Designing an antibody Fv against a Mesorhizobium DUF982 protein

The target is a DUF982 domain-containing protein from Mesorhizobium: MTDRKSFDSPVKLQVGGDKTLRTVKSVEGACEVLIDWPHARRGPFYQSAREVVEAAIAGTATPQQAREAFAALAAHAGVIVDE

The starting heavy chain (HC) and light chain (LC), each numbered sequentially: VH: EVQLVQSGPELKKPGASVKVSCKASGYTFTVGVINWVRQAPGQGLEWMGWILVGLSITTYADDFKGRFVFSLDTSVSTAYLQISSLKAEDTAVYYCERMGSSDNWGQGTLVTVSS VL: DIQVTQSPSSLSASVGDRVTITCITSTDVGKELNWYQQKPGKVPKLLISGGTNLRPGVPSRFSGSGSGTDFTLTISSLQPEDVATYYCLQLGDYPFTFGQGTKVEIK

The two are predicted to dock like this:
Amino acid sequence: MTDRKSFDSPVKLQVGGDKTLRTVKSVEGACEVLIDWPHARRGPFYQSAREVVEAAIAGTATPQQAREAFAALAAHAGVIVDE
Amino acid sequence: EVQLVQSGPELKKPGASVKVSCKASGYTFTVGVINWVRQAPGQGLEWMGWILVGLSITTYADDFKGRFVFSLDTSVSTAYLQISSLKAEDTAVYYCERMGSSDNWGQGTLVTVSS
Amino acid sequence: DIQVTQSPSSLSASVGDRVTITCITSTDVGKELNWYQQKPGKVPKLLISGGTNLRPGVPSRFSGSGSGTDFTLTISSLQPEDVATYYCLQLGDYPFTFGQGTKVEIK
Repeated sequence: MTDRKSFDSPVKLQVGGDKTLRTVKSVEGACEVLIDWPHARRGPFYQSAREVVEAAIAGTATPQQAREAFAALAAHAGVIVDE
Repeated sequence: EVQLVQSGPELKKPGASVKVSCKASGYTFTVGVINWVRQAPGQGLEWMGWILVGLSITTYADDFKGRFVFSLDTSVSTAYLQISSLKAEDTAVYYCERMGSSDNWGQGTLVTVSS
Repeated sequence: DIQVTQSPSSLSASVGDRVTITCITSTDVGKELNWYQQKPGKVPKLLISGGTNLRPGVPSRFSGSGSGTDFTLTISSLQPEDVATYYCLQLGDYPFTFGQGTKVEIK
């Protein structure tokens, strides 16, 4: 684990039809969730989250920037679990 | 607590410029989205555009391309809306909105343009 | 641009009535539609995000339904504090577009 793409705090969300809790701790974890993101919810919030997550993978954005974009998407979709 | 505090009301003449500020607190300002929304007196809400703070990417609605400029100063956690060559039809309340894990609105800034 | 037709433009109802407000988008926006409440002299408040998701702190009498092009905001039992103008916002494609608003009053 030499990758510095970890979030400074996790994003917790419910995924899938059974609302399984997922705790996302990294840019790579956010990318995994975005791959399976529901097609009906792939508007500009999703597009923004994809762009920032991809930028963070490429090193042109920080992991914390990716975290915020991903959290905003999850909150908009109503799947974020508040801590 | 997330707060957006906007600059005070402005009275301007046609042809002048105005810069509305939107100071954020209670979250990490270097991330997220700031929308700008206009509401002319007695009228509905109008989306002006947004800025993706982390990458400074701006998108403007067509009617707001040109005289309207969104910008940021992350050192003071502030977003700005600058309107140049003011016209009477620019008279409105201008809101900043943070679309993030919570939805937060500034209190609005009334810009009045009259001769 | 995606046109958003909100109806009715205004309505007047009694306390306790069920109120429905609709937004029709000119193209399929999936579930990317928000509902806002704006009381006179106040800032807008997000009630429903993503078509159906009730925001924290919003009373449970508010609900959103629909997807694609047809969306509904329902107030199951209208209360005096619900007097406001309600707006939908489509977020499916740029530019984002508000409906023209629905003014809700008590008879």

All structures and binding effects here are model predictions, and experiments might show something different.

1. Do LC N53R and LC L91T disrupt the binder's association with the target? Result: No, predicted association is greatly promoted. LC R53 keeps the asparagine's hydrogen bond to the backbone of target A77, but lies against target R41, despite their like charges, instead of A77 and G78. LC T91 rests on target H76, which the leucine only grazed. The binder shifts, bringing HC V33 and W50 onto target F45. Either swap could be responsible, and both enter the template, the best design so far.

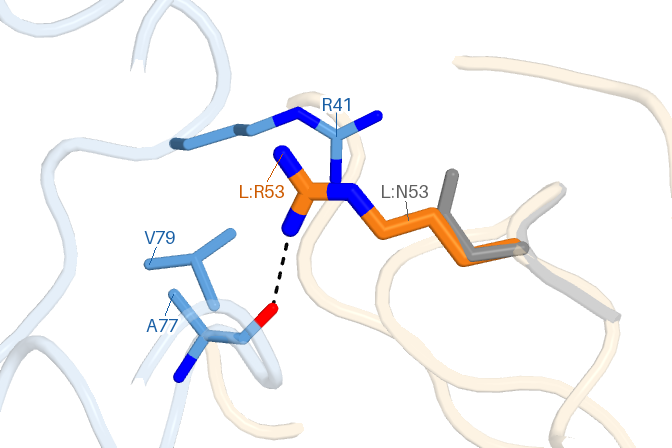
LC N53R, with the old binder laid onto the new pose, showing the old side chain in gray, the new in orange and target R41, A77 and V79 in blue. Only one of the repeated predictions is pictured each time, with dashes for its possible hydrogen bonds; a bond that most other predictions lack is treated as absent in the text.

2. Suppose HC G100N and LC T91V are introduced. What happens to binding? Result: It is predicted to weaken sharply. In the template, HC G100 skims target A75 and I80, and LC T91 meets target H76. The variant cannot be placed reliably, so crowding by the asparagine and loss of the threonine hydroxyl are only possible explanations.

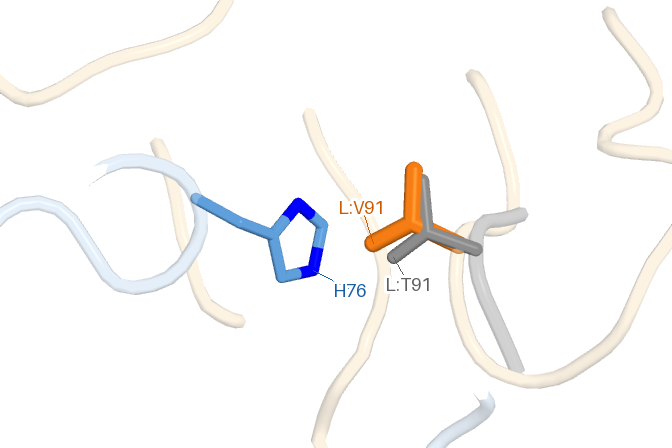
LC T91V beside target H76, with the variant laid onto the earlier design's pose.

3. Judge the HC Y27F design: does binding drop? Result: No, predicted binding holds steady. Neither ring makes lasting contact with the target, so the hydroxyl seems to matter little, although HC V33 gains a contact with target A72. The template keeps tyrosine.

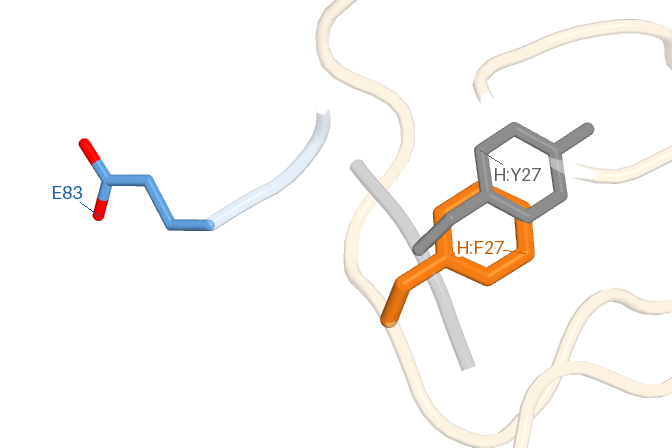
HC Y27F, shown with target E83.

4. How does HC V31T compare with the template in affinity? Result: It outperforms the template in predicted affinity. The valine in CDR-H1 brushes target R67, E68 and A71, and the threonine brushes only E68. A polar group may suit these charged surroundings, but such faint contacts do not explain the gain. The swap is kept.

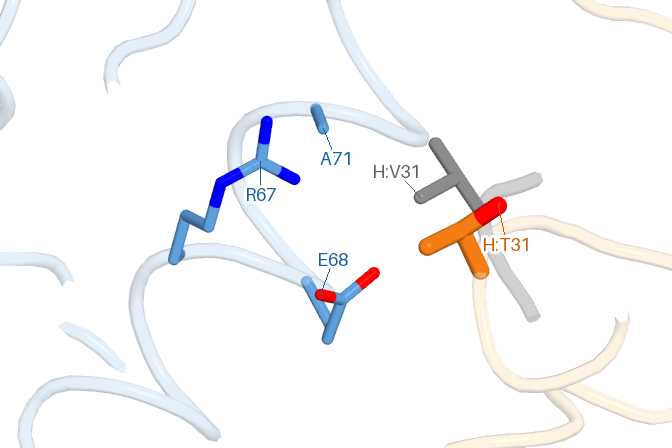
HC V31T, shown with target R67, E68 and A71.

5. Does LC F96V disrupt association? Result: Yes, modelled association is severely disrupted. The phenylalanine in CDR-L3 sits against target P44 and F45, and with valine no dependable binding arrangement emerges. The short side chain probably cannot cover this nonpolar helical patch as the aromatic ring does.

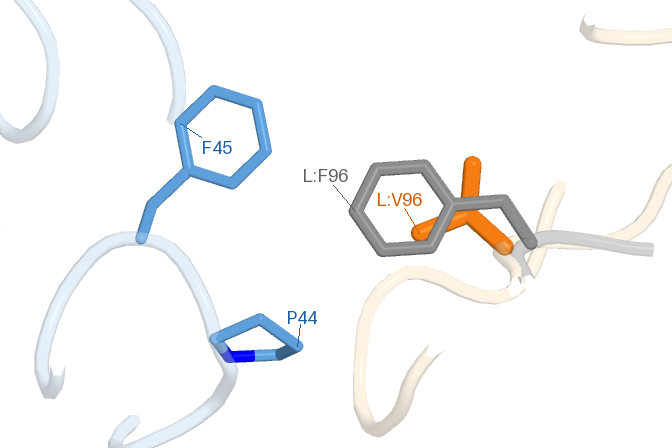
LC F96V, shown with target P44 and F45.

6. Suppose HC M99H is introduced. What happens to binding? Result: It is expected to weaken greatly. The methionine in CDR-H3 leans on target H76, whereas histidine meets target A75 instead. A rigid, polar ring may fit here less well than a nonpolar chain.

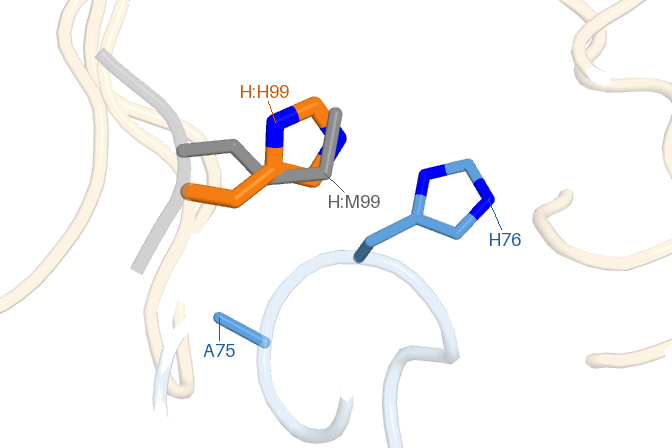
HC M99H, shown with target A75 and H76.

7. Judge HC S101A: does binding drop? Result: No, predicted binding climbs. The serine touches target I80 and E83 and hydrogen-bonds to E83. Alanine stays against E83 and bonds to it through the binder's backbone, which suggests that the hydroxyl is dispensable. Elsewhere, LC T91 gains a hydrogen bond to target H76, and LC E32 meets target G43. The swap joins the template.

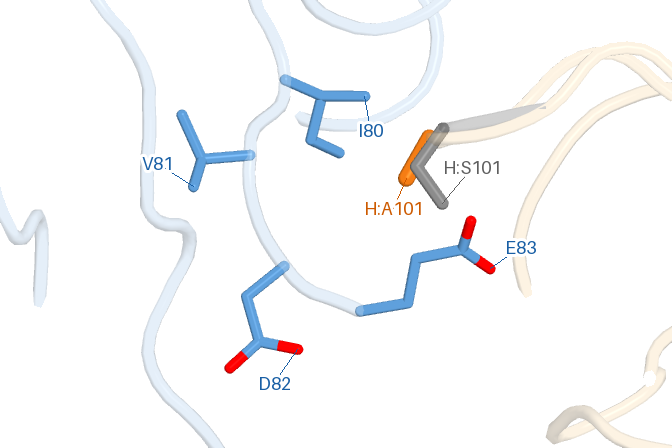
HC S101A, shown with target I80, V81, D82 and E83.

8. How does a design with LC K31D and LC R53N compare with the template in affinity? Result: It is predicted to fall far short. LC D31 keeps the lysine's backbone hydrogen bond to target A40 and its packing against A40 and R41. LC N53 loses the arginine's contacts with target A77 and V79 and scarcely reaches R41, and LC G50 loses its backbone bond to R41. Removing positive charges near a target arginine looks attractive, but the lost contacts may outweigh any relief.

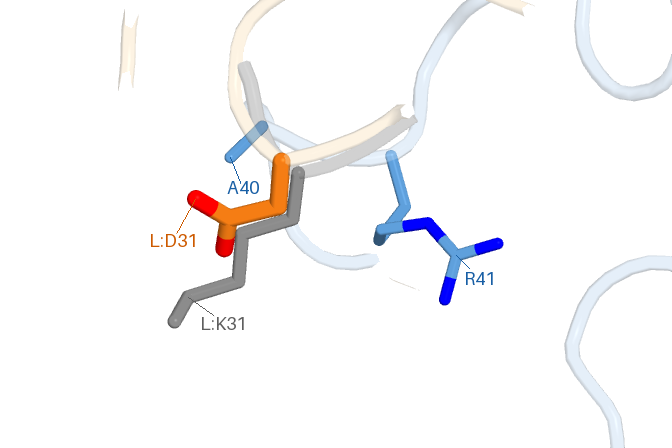
LC K31D, shown with target A40 and R41.

9. Does LC K31G disrupt association? Result: Yes, computed association is badly disrupted. Glycine preserves the backbone bond to target A40 but loses the lysine's packing against A40 and R41. LC G50 again loses its bond to target R41, and a new salt bridge from LC E32 to R41 does not rescue the design. The lysine probably supplies useful contact surface, and glycine may also loosen CDR-L1.

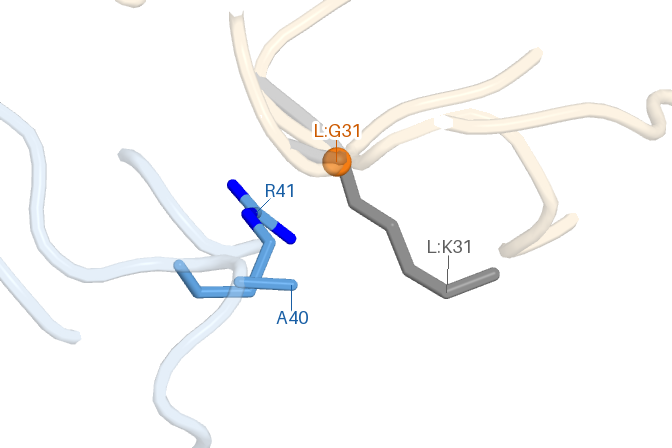
LC K31G, shown with target A40 and R41.

10. Suppose HC G54Y and LC E32M are introduced. What happens to binding? Result: It is predicted to weaken markedly. HC Y54 reaches target Q65, where glycine had no stable contact. LC M32 touches target H76 but gives up the glutamate's hydrogen bond to it, along with its packing against target R41 and G43. LC T91 also loses its bond to H76. These losses may outweigh the added contact, though the tyrosine could itself be harmful.

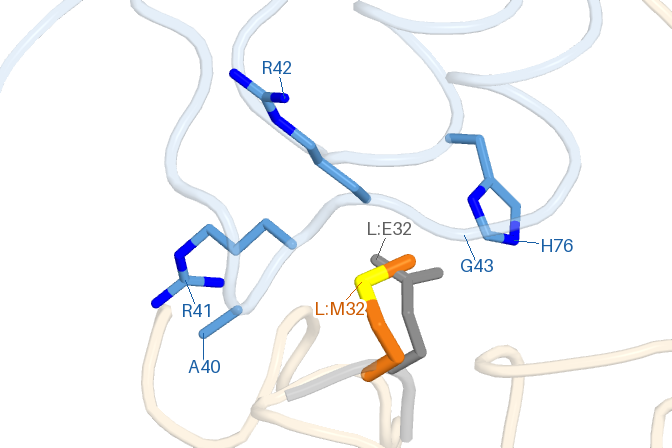
LC E32M, shown with target R41, G43 and H76.

11. Judge LC K31L with LC T91L: does binding drop? Result: Yes, modelled binding drops steeply. LC L31 retains the lysine's contacts with target A40 and R41. LC L91 still lies against target H76 but cannot make the threonine's hydrogen bond, and contacts with target G43, E68 and E83 fall away elsewhere. The missing bond is a plausible cause, but the two swaps are not separated.

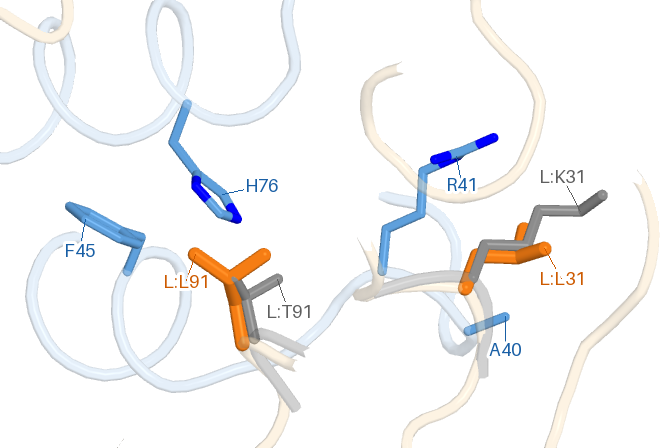
LC K31L and LC T91L, shown with target A40, R41, F45 and H76.

12. How does LC K31G with LC R53N compare with the template in affinity? Result: Its predicted affinity falls far short. LC G31 keeps only the backbone bond to target A40, while LC N53 lets go of target R41 and V79 and merely grazes A77. HC R98 and A101 also lose their hold on target E83. LC K31G is already very costly alone, so the share due to LC R53N is unclear.

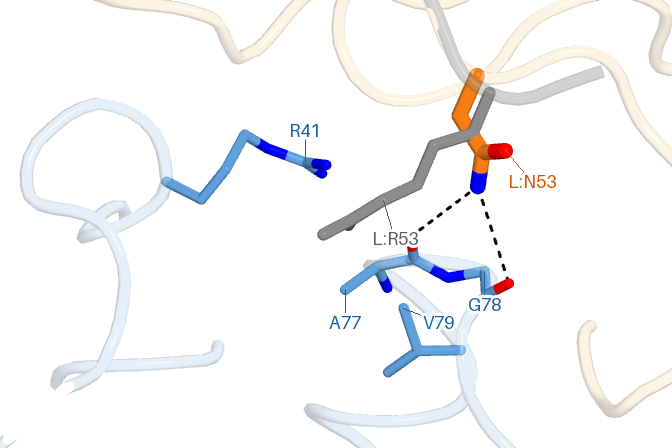
LC R53N, shown with target R41, A77, G78 and V79.

13. Do HC L52T and HC L55K disrupt association? Result: Yes, predicted association is strongly disrupted. HC L52 lightly touches target E68 and A72, and threonine keeps only the touch on E68. HC K55 stays against target Q65, like the leucine, and adds a backbone hydrogen bond to E68. However, the binder shifts, and HC R98 and A101 lose their bonds to target E83. Making this part of CDR-H2 polar may unsettle contacts farther away.

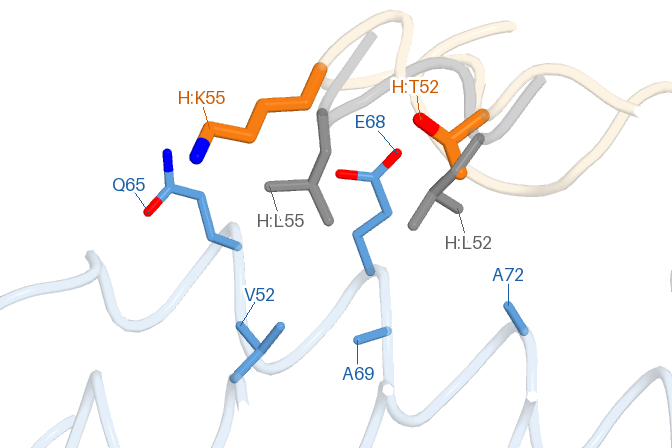
HC L55K and HC L52T, shown with target V52, Q65, E68, A69 and A72.

14. Suppose HC S102K and LC E32D are introduced. What happens to binding? Result: It is expected to become much weaker. In the template, HC S102 just reaches target E83, while LC E32 rests on target R41 and G43 and hydrogen-bonds to H76. Aspartate may be too short for that role, or lysine too bulky for its site, but the variant's placement is too uncertain to tell.

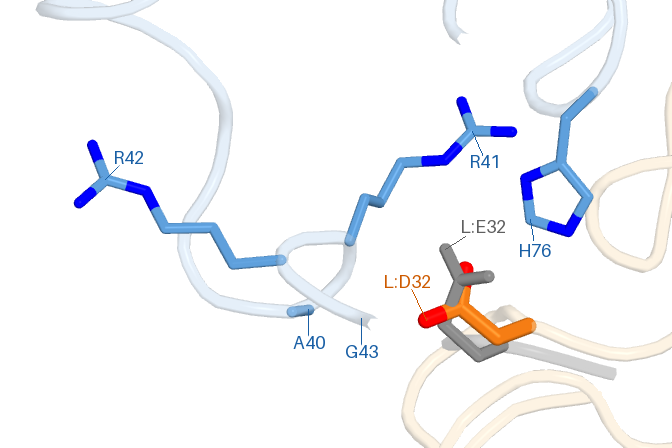
LC E32D, shown with target R41, G43 and H76.

15. Judge HC Y27P with HC G32F: does binding drop? Result: Yes, computed binding drops. HC Y27 and G32 skim target E83 and E68, respectively, and neither replacement makes a lasting contact. Packing is gained at target F45 and A72 but lost at G43, P44 and E68. The effect is probably indirect, since adding proline and removing glycine both restrict the shapes CDR-H1 can take.

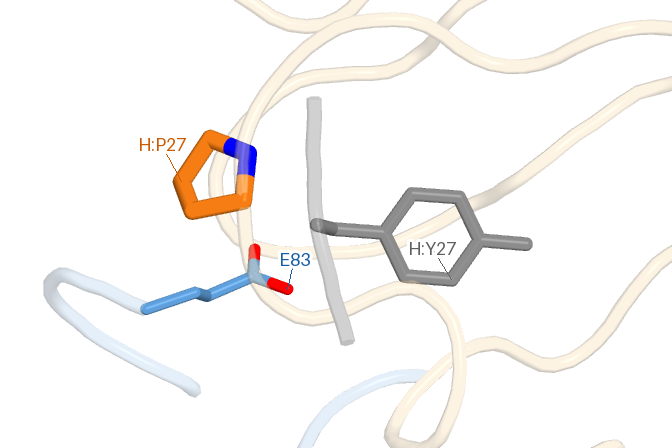
HC Y27P, shown with target E83.

16. How does HC I57E with HC M99I compare with the template in affinity? Result: It is predicted to outperform the template. HC position 57 has no persistent target contact before or after. HC I99 only brushes target A75, whereas methionine pressed against A75 and H76. HC A101 now bonds to the backbone of target E83, and HC R98 loses its salt bridge to that residue. These contacts do not account for the gain. Both swaps are carried forward.

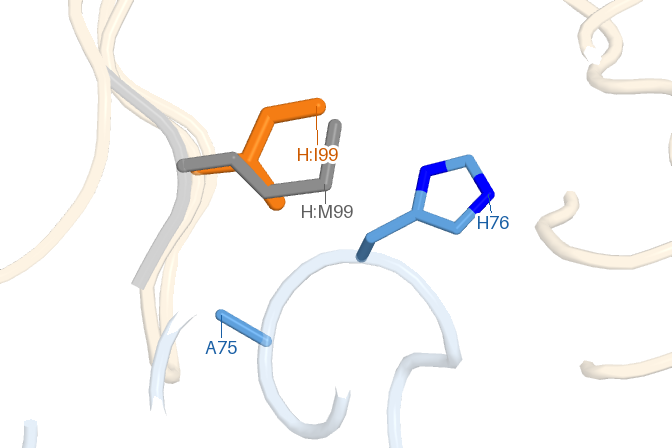
HC M99I, shown with target A75 and H76.

17. Do HC V33I and LC E32L disrupt association? Result: No, predicted association is essentially unaffected. HC I33 settles against target F45 and A72, which valine hardly reached. LC L32 stays on target R41 but loses the glutamate's contact with G43 and hydrogen bond to H76. The salt bridge from HC R98 to target E83 returns. Gains and losses may cancel, and the template is unchanged.

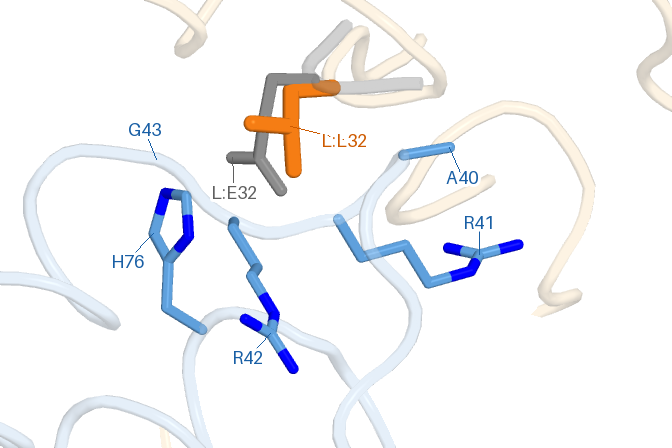
LC E32L, shown with target R41, G43 and H76.

18. Suppose HC W50L and LC D93N are introduced. What happens to binding? Result: It is predicted to improve. HC L50 lies against target F45 as tryptophan did, so a large ring appears unnecessary there. LC N93 removes a negative charge and, like the aspartate, only grazes target P44. Contacts from HC A101 to the backbone of target E83 and from LC E32 to target G43 are lost, leaving the improvement unexplained. Both swaps are kept.

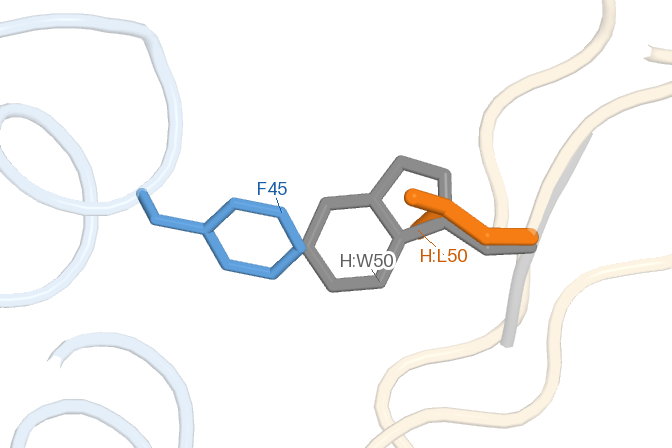
HC W50L, shown with target F45.

Design 18 is the best overall, with a confidently modelled interface and far better predicted binding than the start. It carries HC V31T, W50L, I57E, M99I and S101A, together with LC N53R, L91T and D93N.

Its sequence is: VH: EVQLVQSGPELKKPGASVKVSCKASGYTFTTGVINWVRQAPGQGLEWMGLILVGLSETTYADDFKGRFVFSLDTSVSTAYLQISSLKAEDTAVYYCERIGASDNWGQGTLVTVSS VL: DIQVTQSPSSLSASVGDRVTITCITSTDVGKELNWYQQKPGKVPKLLISGGTRLRPGVPSRFSGSGSGTDFTLTISSLQPEDVATYYCLQTGNYPFTFGQGTKVEIK

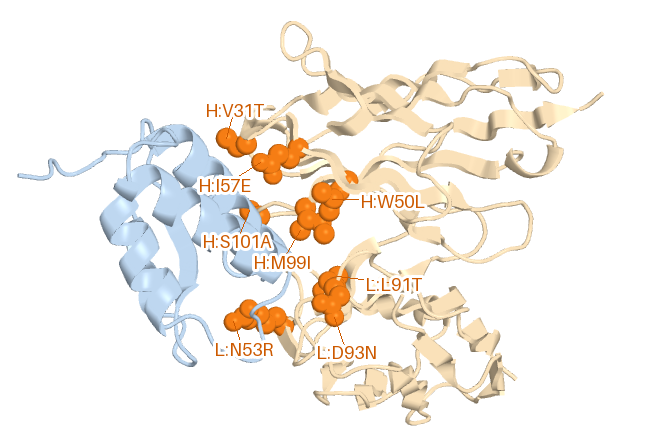
The whole final complex, with the target pale blue, the binder pale orange and side chains that differ from the start as orange spheres.

The predictions favor a binder that surrounds target R41 with long side chains. LC K31 and R53 both lie against it despite their charge, with hydrogen bonds to the backbones of target A40 and A77, respectively. At target H76, they favor hydrogen-bonding partners at LC T91 and E32, although leucine at LC 32 is tolerated alongside HC V33I.

At target P44 and F45, the predictions favor nonpolar cover, with an aromatic ring at LC F96 supported by LC Y94 and HC V33 and L50. The best design also places HC L55 against target Q65 and A69, and holds target E83 through a salt bridge from HC R98 and the backbone of a small HC A101. Threonine is favored over valine at HC 31, and a nonpolar chain appears to suit HC 99.

The clearest swaps to avoid, each predicted to be very costly alone, are LC K31G, LC F96V and HC M99H. Paired swaps also argue, less firmly, against asparagine at LC 53, valine or leucine at LC 91, aspartate or methionine at LC 32, polar replacements for HC L52 and L55, and a more constrained CDR-H1 backbone.